# Designing a minibinder against a bacterial ribosomal RNA adenine dimethylase

This site asks a binder to bury an oily surface while accommodating the polar groups around it. Leucine, phenylalanine, tryptophan and methionine side chains lie among charged residues, and a neighboring loop offers both hydrophobic side chains and backbone hydrogen-bonding groups.

The target is a bacterial ribosomal RNA adenine dimethylase, or possibly one domain of it: MKLKVLFLISSFFFLSPFSSFAGFPEGKNGYDLEKLEKSFRLPCDEIGNDDCLSRVFGVGACTWIFGIKNGKEPSDALRIADQVLIALLKGNNLDINSAFNKDGSIKENIKKGSSYRINFCKEETKLAIPKLIKKLPEGIELDEERVENLATLFPLQYLSMFEVMRKRK

The starting design is an 83-residue minibinder: MTEFEKLVEEYKKEKGKDTEGLKSVDDLSEEEMDWMIKRLFKDMTIEDIINLLFGIIMADPEGKGKKEGLKKFLKKYLKKKDK

The two are predicted to dock like this:
């Protein structure tokens, strides 16, 4: 019963604005990664390899943001997001290597698809921004325009991290 | 005159200090770094702000390396402005 509800919520989750992580199985110290790997299926045969990878990267970025919004240290939230991303890759038989060009950049269609998915967690990103600003010297403020631009662009750094790691190889 | 040297001169005038001990970003105290980031922030692009935040996050995997993250950002940012 819980698993069937999670499948339904997970499918709906990727298509709409949401309280996002109510649909992921929870474990003792975060997400139940074994259940996530076994239970969450993307329709990769139907939508194709690259669109599935776009969804996985988008979920990774939004999981990172959700952790920050909920008060986790950004580096802890990043570790959790990577664990979720790996579980989804394994559970859906996706090869992350197929997301990259020879120069180590992420394929443009995958970046565009990921950016689209990241917009679904834009409101969560706005809630995460105050937590991020606390890392800056006291007294720094952001106007509304900068908040909007950060909310759109900051989660994309999750993808940029993978490009940096690739280019070092 | 480098951008760093301009900032040091401005800091000395504001704080009433007359010292030549600050020759590079590596010499900055946390207070001096905080002042410089605050002073530069209004002129930063969104890309600069993202790089600042991400640099702090990556330099501090457990939330403790803020100083090193700020130093790395300042070195890159001021080098860019010197060109």
């Amino acid at each position: 019963m819980k698993l069937k509800v999670l499948f339904l919520i997970s499918s709906f989750f990727f298509l709409s604005p949401f309280s996002s992580f109510a649909g992921f199985p929870e474990g003792k110290n975060g997400y139940d990664l074994e259940k996530l790997e076994k239970s969450f299926r993307l329709p990769c045969d139907e939508i194709g390899n690259d669109d599935c990878l776009s969804r996985v990267f988008g979920v990774g970025a939004c999981t990172w943001i959700f952790g920050i919004k909920n008060g986790k240290e950004p580096s802890d939230a990043l570790r959790i997001a990577d664990q979720v991303l790996i579980a989804l890759l394994k559970g859906n038989n996706l090869d992350i290597n197929s997301a990259f060009n020879k120069d180590g950049s992420i394929k443009e269609n995958i970046k565009k698809g990921s950016s689209y998915r990241i917009n679904f967690c834009k409101e969560e990103t706005k809630l995460a921004i105050p937590k991020l600003i606390k890392k800056l010297p006291e007294g720094i403020e952001l106007d509304e325009e900068r908040v909007e631009n950060l909310a759109t662009l900051f989660p994309l750094q999750y993808l940029s991290m993978f490009e940096v790691m690739r280019k070092r190889k | 005159m480098t951008e760093f040297e301009k900032l040091v001169e401005e800091y000395k005038k504001e704080k009433g200090k007359d010292t030549e001990g600050l020759k590079s970003v590596d010499d900055l105290s946390e207070e001096e770094m905080d002042w410089m980031i605050k002073r530069l922030f209004k002129d930063m692009t969104i890309e600069d702000i993202i790089n600042l935040l991400f640099g702090i996050i990556m330099a501090d995997p457990e939330g403790k390396g803020k100083k090193e993250g700020l130093k790395k950002f300042l070195k890159k940012y001021l080098k860019k402005k010197d060109k």

Initially, the binder's helix 2 lies along the target loop from L136 to L142, while its helix 3 covers a hydrophobic face that includes target W64, L150, F154 and M161. All structures and binding changes described here are computed, not measured. Each mutant adds one binder substitution to the best design so far and is compared with that design.

## 1. K66R

With K66R in place, the target is predicted to be engaged better than by the starting design. The lysine, on binder helix 4, only grazes target K135, L136 and P137. Arginine donates a hydrogen bond to the K135 backbone, and binder L53 gains contact with target L150. The longer reach and multiple donors of arginine probably suit this backbone carbonyl. K66R is carried forward.

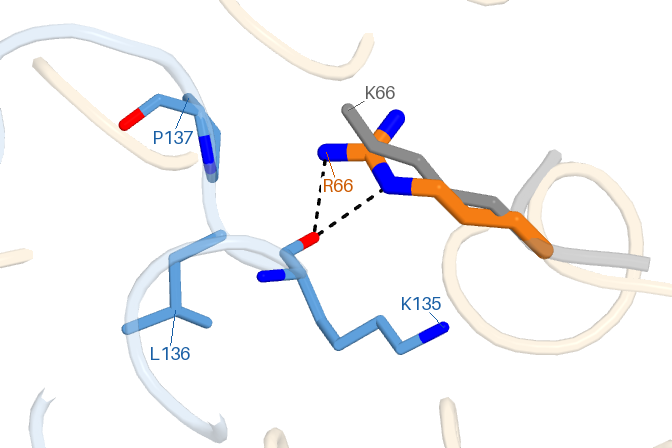
K66R near target K135, L136 and P137, with the old side chain in gray, the new one in orange and target residues in blue. Here and below, any dashes link polar atoms that lie close in one sampled model; the description keeps to bonds found in a majority of the models.

## 2. F41Y

With F41Y, the binder's predicted hold on the target is essentially unchanged. The phenylalanine on helix 2 rests against target L136, I140 and L142. Tyrosine keeps I140 and L142, loses L136, and makes hydrogen bonds to the E141 backbone and, through its own backbone, to R146. The polar gains may simply offset the lost packing. F41 stays.

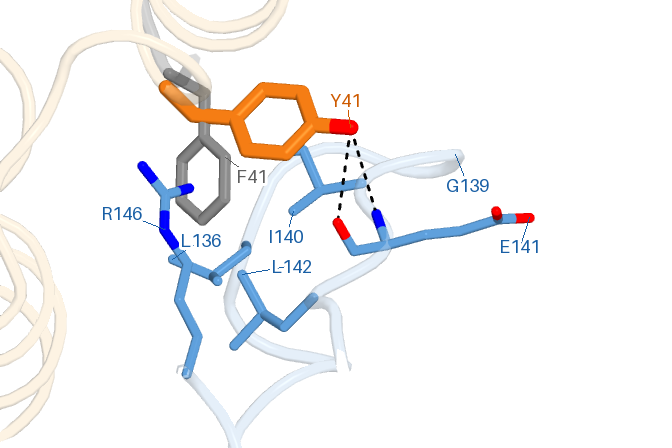
F41Y beside target L136, I140, E141, L142 and R146.

## 3. L53I

The L53I mutant is expected to grip the target about as tightly as the best design so far. Either side chain at this helix 3 position meets target L132, L136, L150 and F154, so the patch seems to accept both shapes. Elsewhere, binder D60 gains a salt bridge to target K135 and binder F41 loses target L136. Leucine is retained.

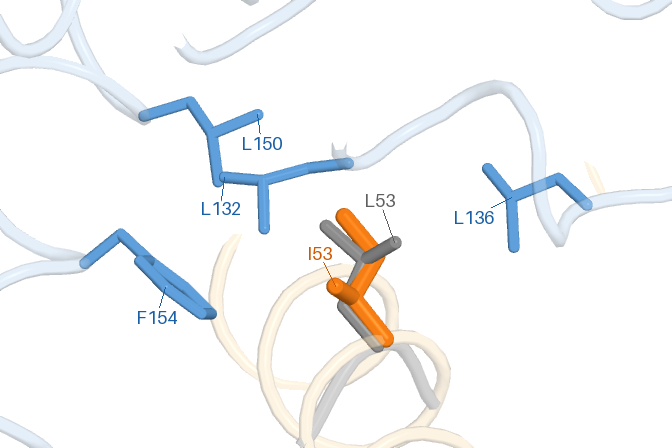
L53I among target L132, L136, L150 and F154.

## 4. M44K

With M44K in place, predicted engagement is far worse. Residue 44, in the loop between binder helices 2 and 3, keeps its backbone hydrogen bond to target R146. However, binder K38 loses target I140 and binder F41 loses target L136 and L142, and new contacts from binder M58 and R66 do not compensate. A positive charge here may unsettle the binder's loop or be repelled by R146. The substitution is dropped.

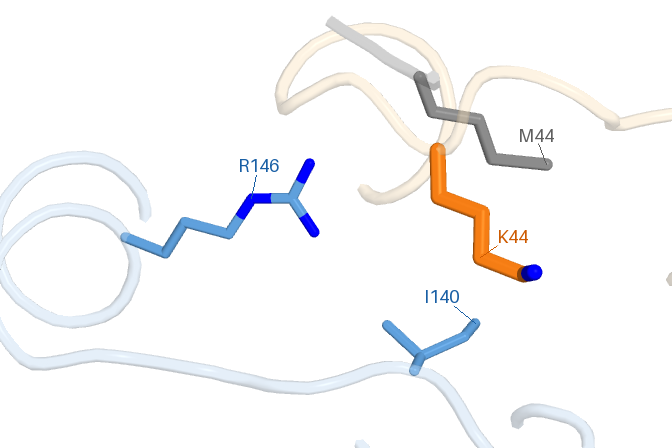
M44K near target I140 and R146.

## 5. R66M

With R66M, the modelled hold loosens. Methionine lies against target K135 but cannot donate the hydrogen bond that arginine makes to its backbone, and binder L53 loses target L150. Together with the lysine result, this suggests that a well-placed donor matters more here than length or charge alone. R66 stays.

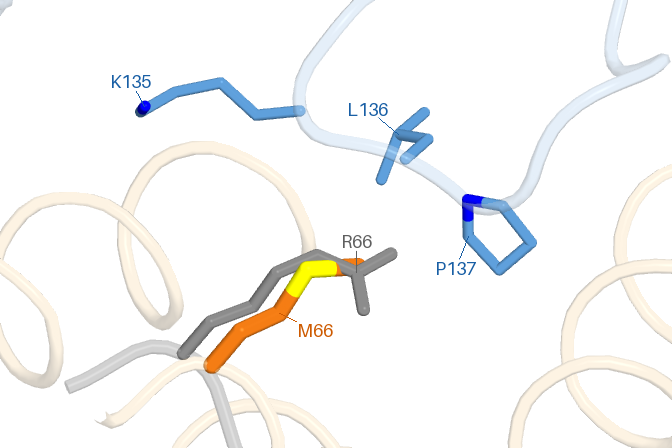
R66M near target K135, L136 and P137.

## 6. F41P

The F41P form is predicted to grip far less tightly. No reliable bound arrangement emerges, so its contacts cannot be described. Proline removes the aromatic ring that covers target L136, I140 and L142, and it lacks the backbone NH that helix 2 would use. Either change could be responsible, and the mutant is set aside.

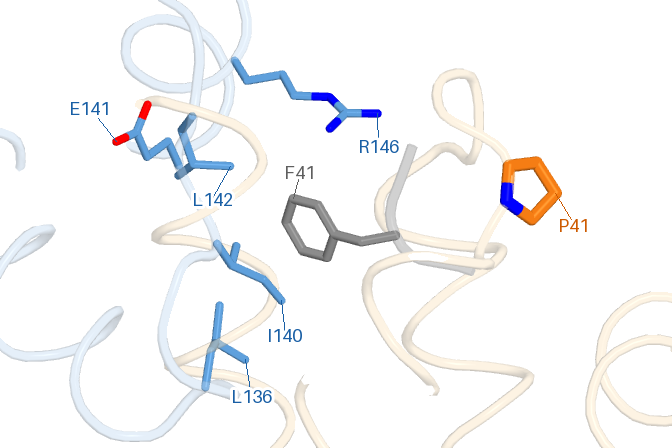
F41P laid onto the earlier design's pose, beside target L136, I140, E141, L142 and R146.

## 7. I49A

With I49A in place, the target is engaged less well in the model. The isoleucine on helix 3 contacts target R146 and L150, whereas alanine only brushes R146. Binder K42 also loses its backbone hydrogen bond to R146, while binder K38 gains target G139. A lone methyl group may be too small to support this part of the binder. I49 is kept.

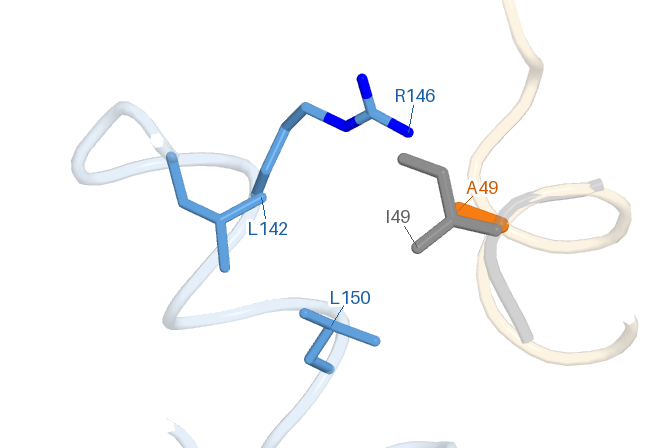
I49A near target L142, R146 and L150.

## 8. L40E

With L40E, the predicted hold loosens sharply, and the model cannot settle on a bound pose. The leucine, on helix 2, has no lasting contact with the target, so interface contacts do not explain the result. It may help hold the binder's own helices together, a role that a charged glutamate would fill poorly. The substitution is discarded.

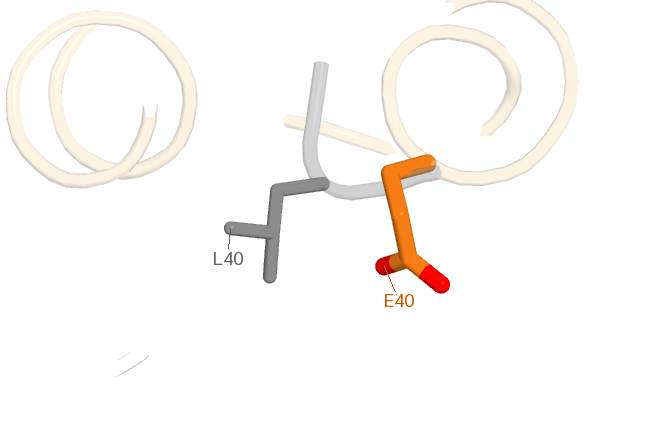
L40E laid onto the earlier design's pose, with no target residue close enough to be drawn.

## 9. I37V

The I37V mutant is computed to grip about as tightly as the best design so far. Isoleucine and valine both rest against target P137 from helix 2. The extra carbon of isoleucine apparently adds little to this contact with the proline ring. With nothing gained, I37 remains.

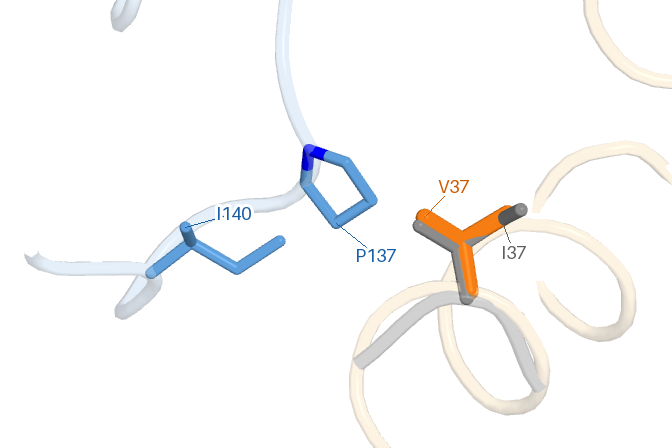
I37V beside target P137 and I140.

## 10. L52R

With L52R in place, the target is predicted to be engaged far worse. The leucine on helix 3 touches target L136, but arginine finds no steady partner. Binder F41 also loses L136, and binder I49 and L53 lose target R146 and L150, respectively, although binder M58 gains target M161. A long, charged side chain probably disrupts this hydrophobic cluster. L52 is retained.

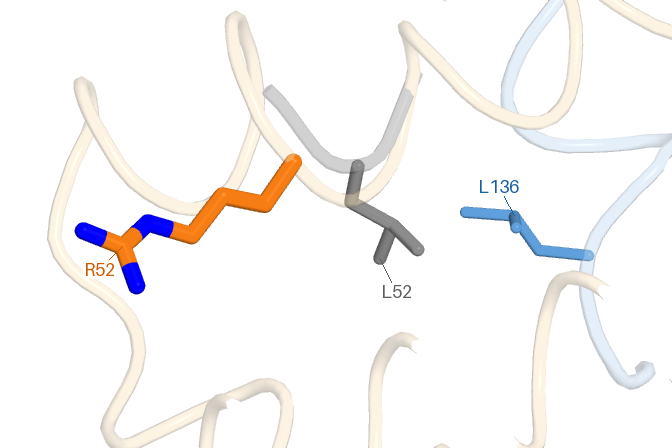
L52R beside target L136.

## 11. I57L

With I57L, the modelled hold stays about the same. From helix 3, isoleucine contacts target P74 and F154. Leucine keeps P74 and exchanges F154 for L132 and K135. The position seems to offer alternative surfaces of similar value, and the substitution is not adopted.

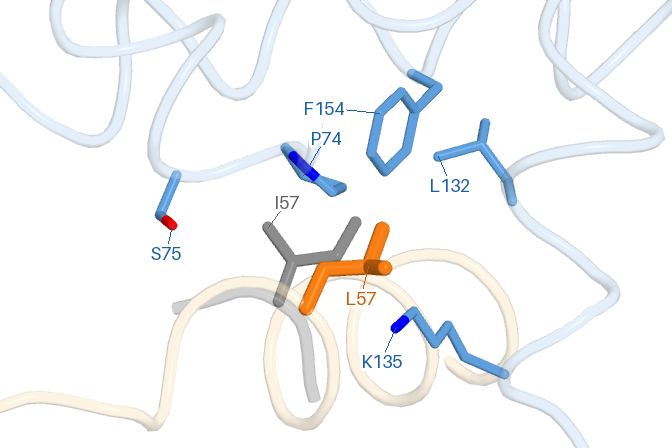
I57L among target P74, S75, L132, K135 and F154.

## 12. I57E

The I57E form is expected to grip about as tightly as the best design so far. Glutamate keeps target P74, loses F154 and forms a salt bridge with K135, while binder L53 gains target I133. Charge is probably tolerated here because an opposite charge lies within reach. I57 stays.

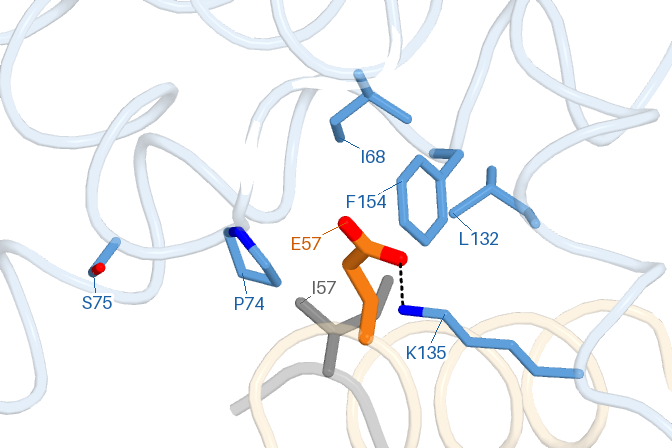
I57E near target P74, S75, L132, K135 and F154.

## 13. D60E

With D60E in place, predicted engagement improves. The aspartate on helix 3 has no persistent target contact. Glutamate, one methylene longer, forms a salt bridge with target K135 and a hydrogen bond to S75, and binder I57 gains contact with S75 too. These gains appear to outweigh the closer approach to the negatively charged target E73. D60E joins K66R in the best design so far.

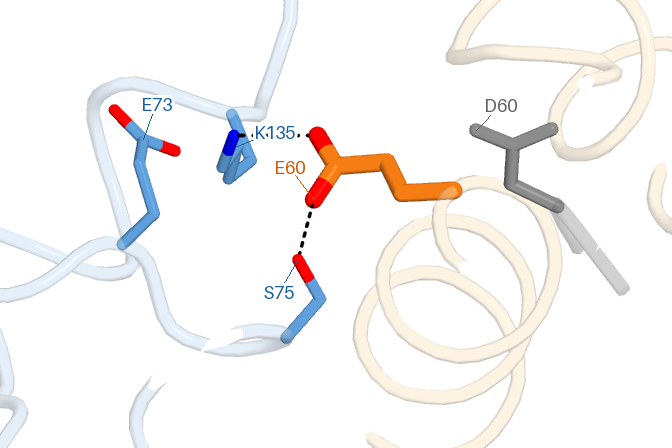
D60E near target E73, S75 and K135.

## 14. I50V

With I50V, the computed hold is essentially unchanged. The isoleucine on helix 3 contacts target L150, L153, F154 and Q157, and valine keeps all but L150. Binder L53 also covers L150, which may explain why the shorter side chain suffices. I50 is kept.

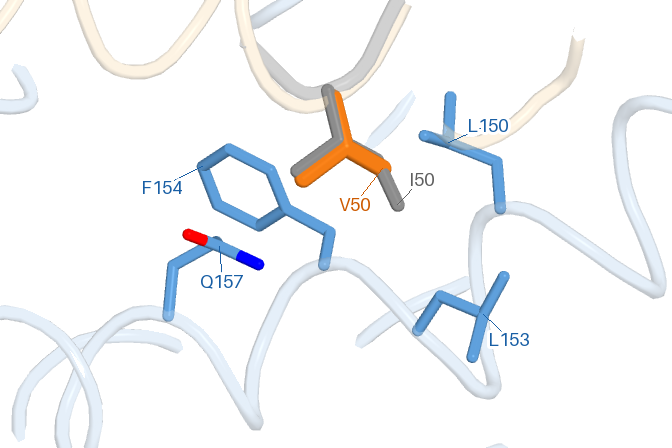
I50V beside target L150, L153, F154 and Q157.

## 15. P61Y

The P61Y mutant is predicted to grip the target more tightly. The proline on helix 3 touches only target S75. Tyrosine reaches L78, R79 and M165, hydrogen-bonds to D82, and makes a backbone hydrogen bond to R79. Binder E62 also gains a salt bridge to target R168.

The costs are the hydrogen bonds from binder K42 to target R146 and from binder E60 to target S75, plus the contact of binder I50 with target F154. A ring with a polar tip likely suits this mixed surface, though removing proline may itself help the helix. P61Y is carried forward.

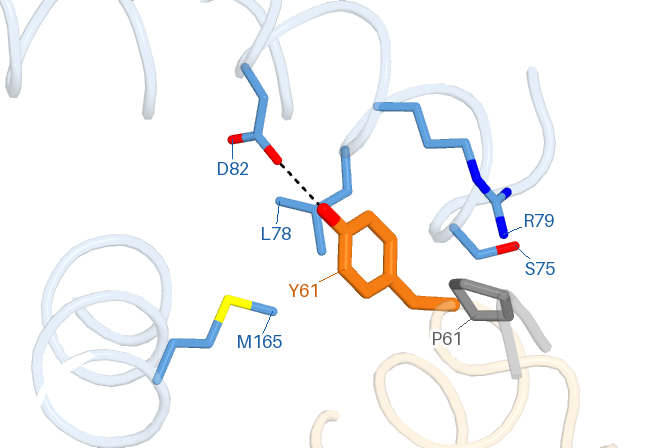
P61Y among target S75, L78, R79, D82 and M165.

## 16. M44F

With M44F in place, the target is predicted to be engaged about as well as by the best design so far. The loop residue keeps its backbone hydrogen bond to target R146, and the ring adds no target contact. Since phenylalanine is tolerated, the earlier difficulty with lysine more likely reflects charge than bulk. M44 remains.

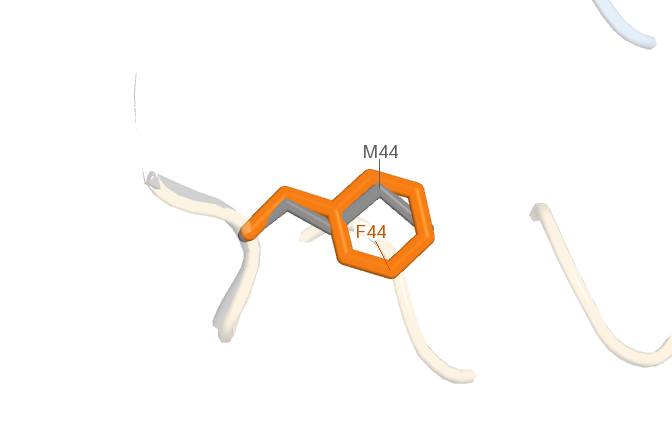
M44F, with no target residue close enough to be drawn.

## 17. I57M

With I57M, the expected hold is about the same. Isoleucine now contacts target W64, P74, S75 and F154, and methionine exchanges F154 for L78. As with leucine and glutamate, the side chain keeps P74 and finds other neighbors without a net benefit. The substitution is not taken up.

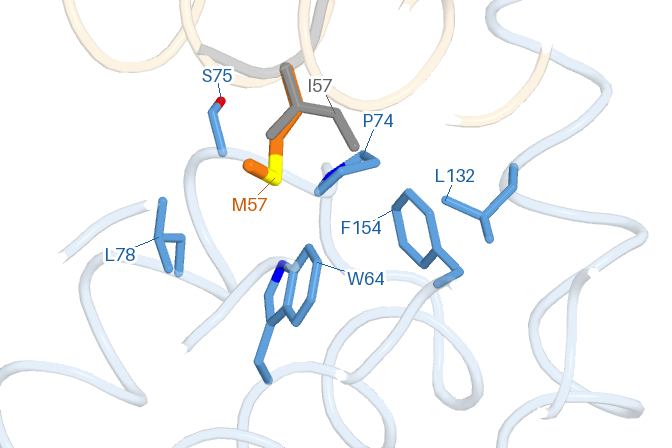
I57M among target W64, P74, S75, L78 and F154.

## 18. I49T

The I49T form grips about as tightly as the best design so far in the model. Threonine loses the isoleucine's contact with target R146, which binder F41 picks up. Direct contact from position 49 therefore seems dispensable. Threonine may preserve a branched shape that alanine lacks, although the two were tested in different backgrounds. I49 stays.

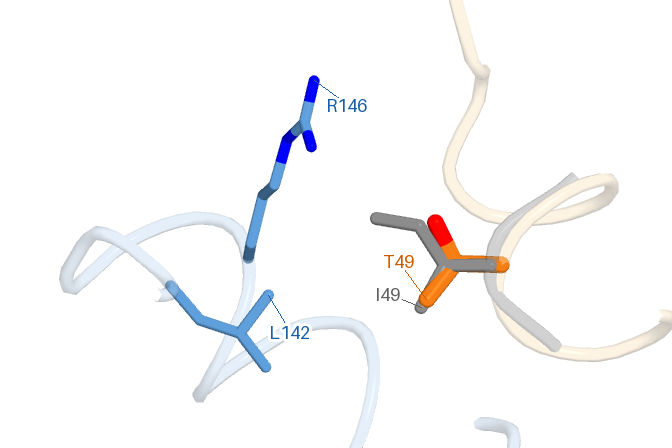
I49T near target L142 and R146.

## What this target wants from a binder

The best design overall carries K66R, D60E and P61Y, and is predicted to bind far better than the starting design, with a confidently modelled interface.

Its sequence is: MTEFEKLVEEYKKEKGKDTEGLKSVDDLSEEEMDWMIKRLFKDMTIEDIINLLFGIIMAEYEGKGRKEGLKKFLKKYLKKKDK

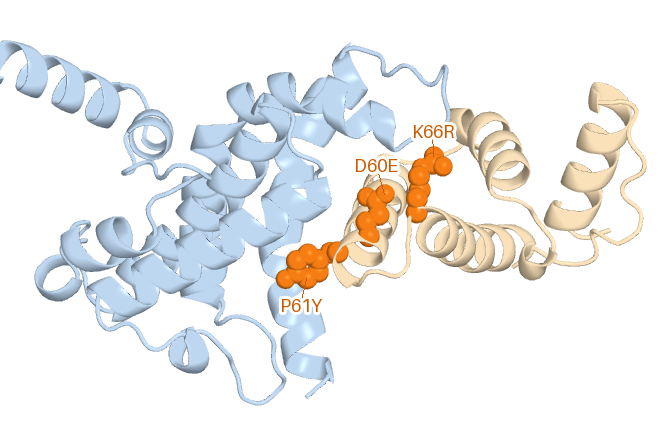
The final complex, with the target in pale blue, the binder in pale orange and the side chains that differ from the start as orange spheres.

The predictions favor a hydrophobic center. Binder F41 and L52 cover target L136, while binder I50 and L53 meet the surface around target L150. Position 41 accepts phenylalanine or tyrosine, and positions 37, 50 and 53 tolerate conservative aliphatic changes. Position 57 is more permissive, accepting even glutamate. Binder I46 and F54 also contribute contacts, but neither was varied.

The predicted gains come from longer side chains at the edges of this center. The model favors arginine at binder position 66 to hydrogen-bond with the target K135 backbone, glutamate at 60 to pair with the K135 side chain, and tyrosine at 61 to cover target L78, R79 and M165 while reaching D82.

The predictions argue against proline at binder position 41, alanine at 49 and methionine at 66. They also disfavor glutamate at 40, lysine at 44 and arginine at 52, which suggests keeping these positions hydrophobic even where the side chain makes little contact with the target.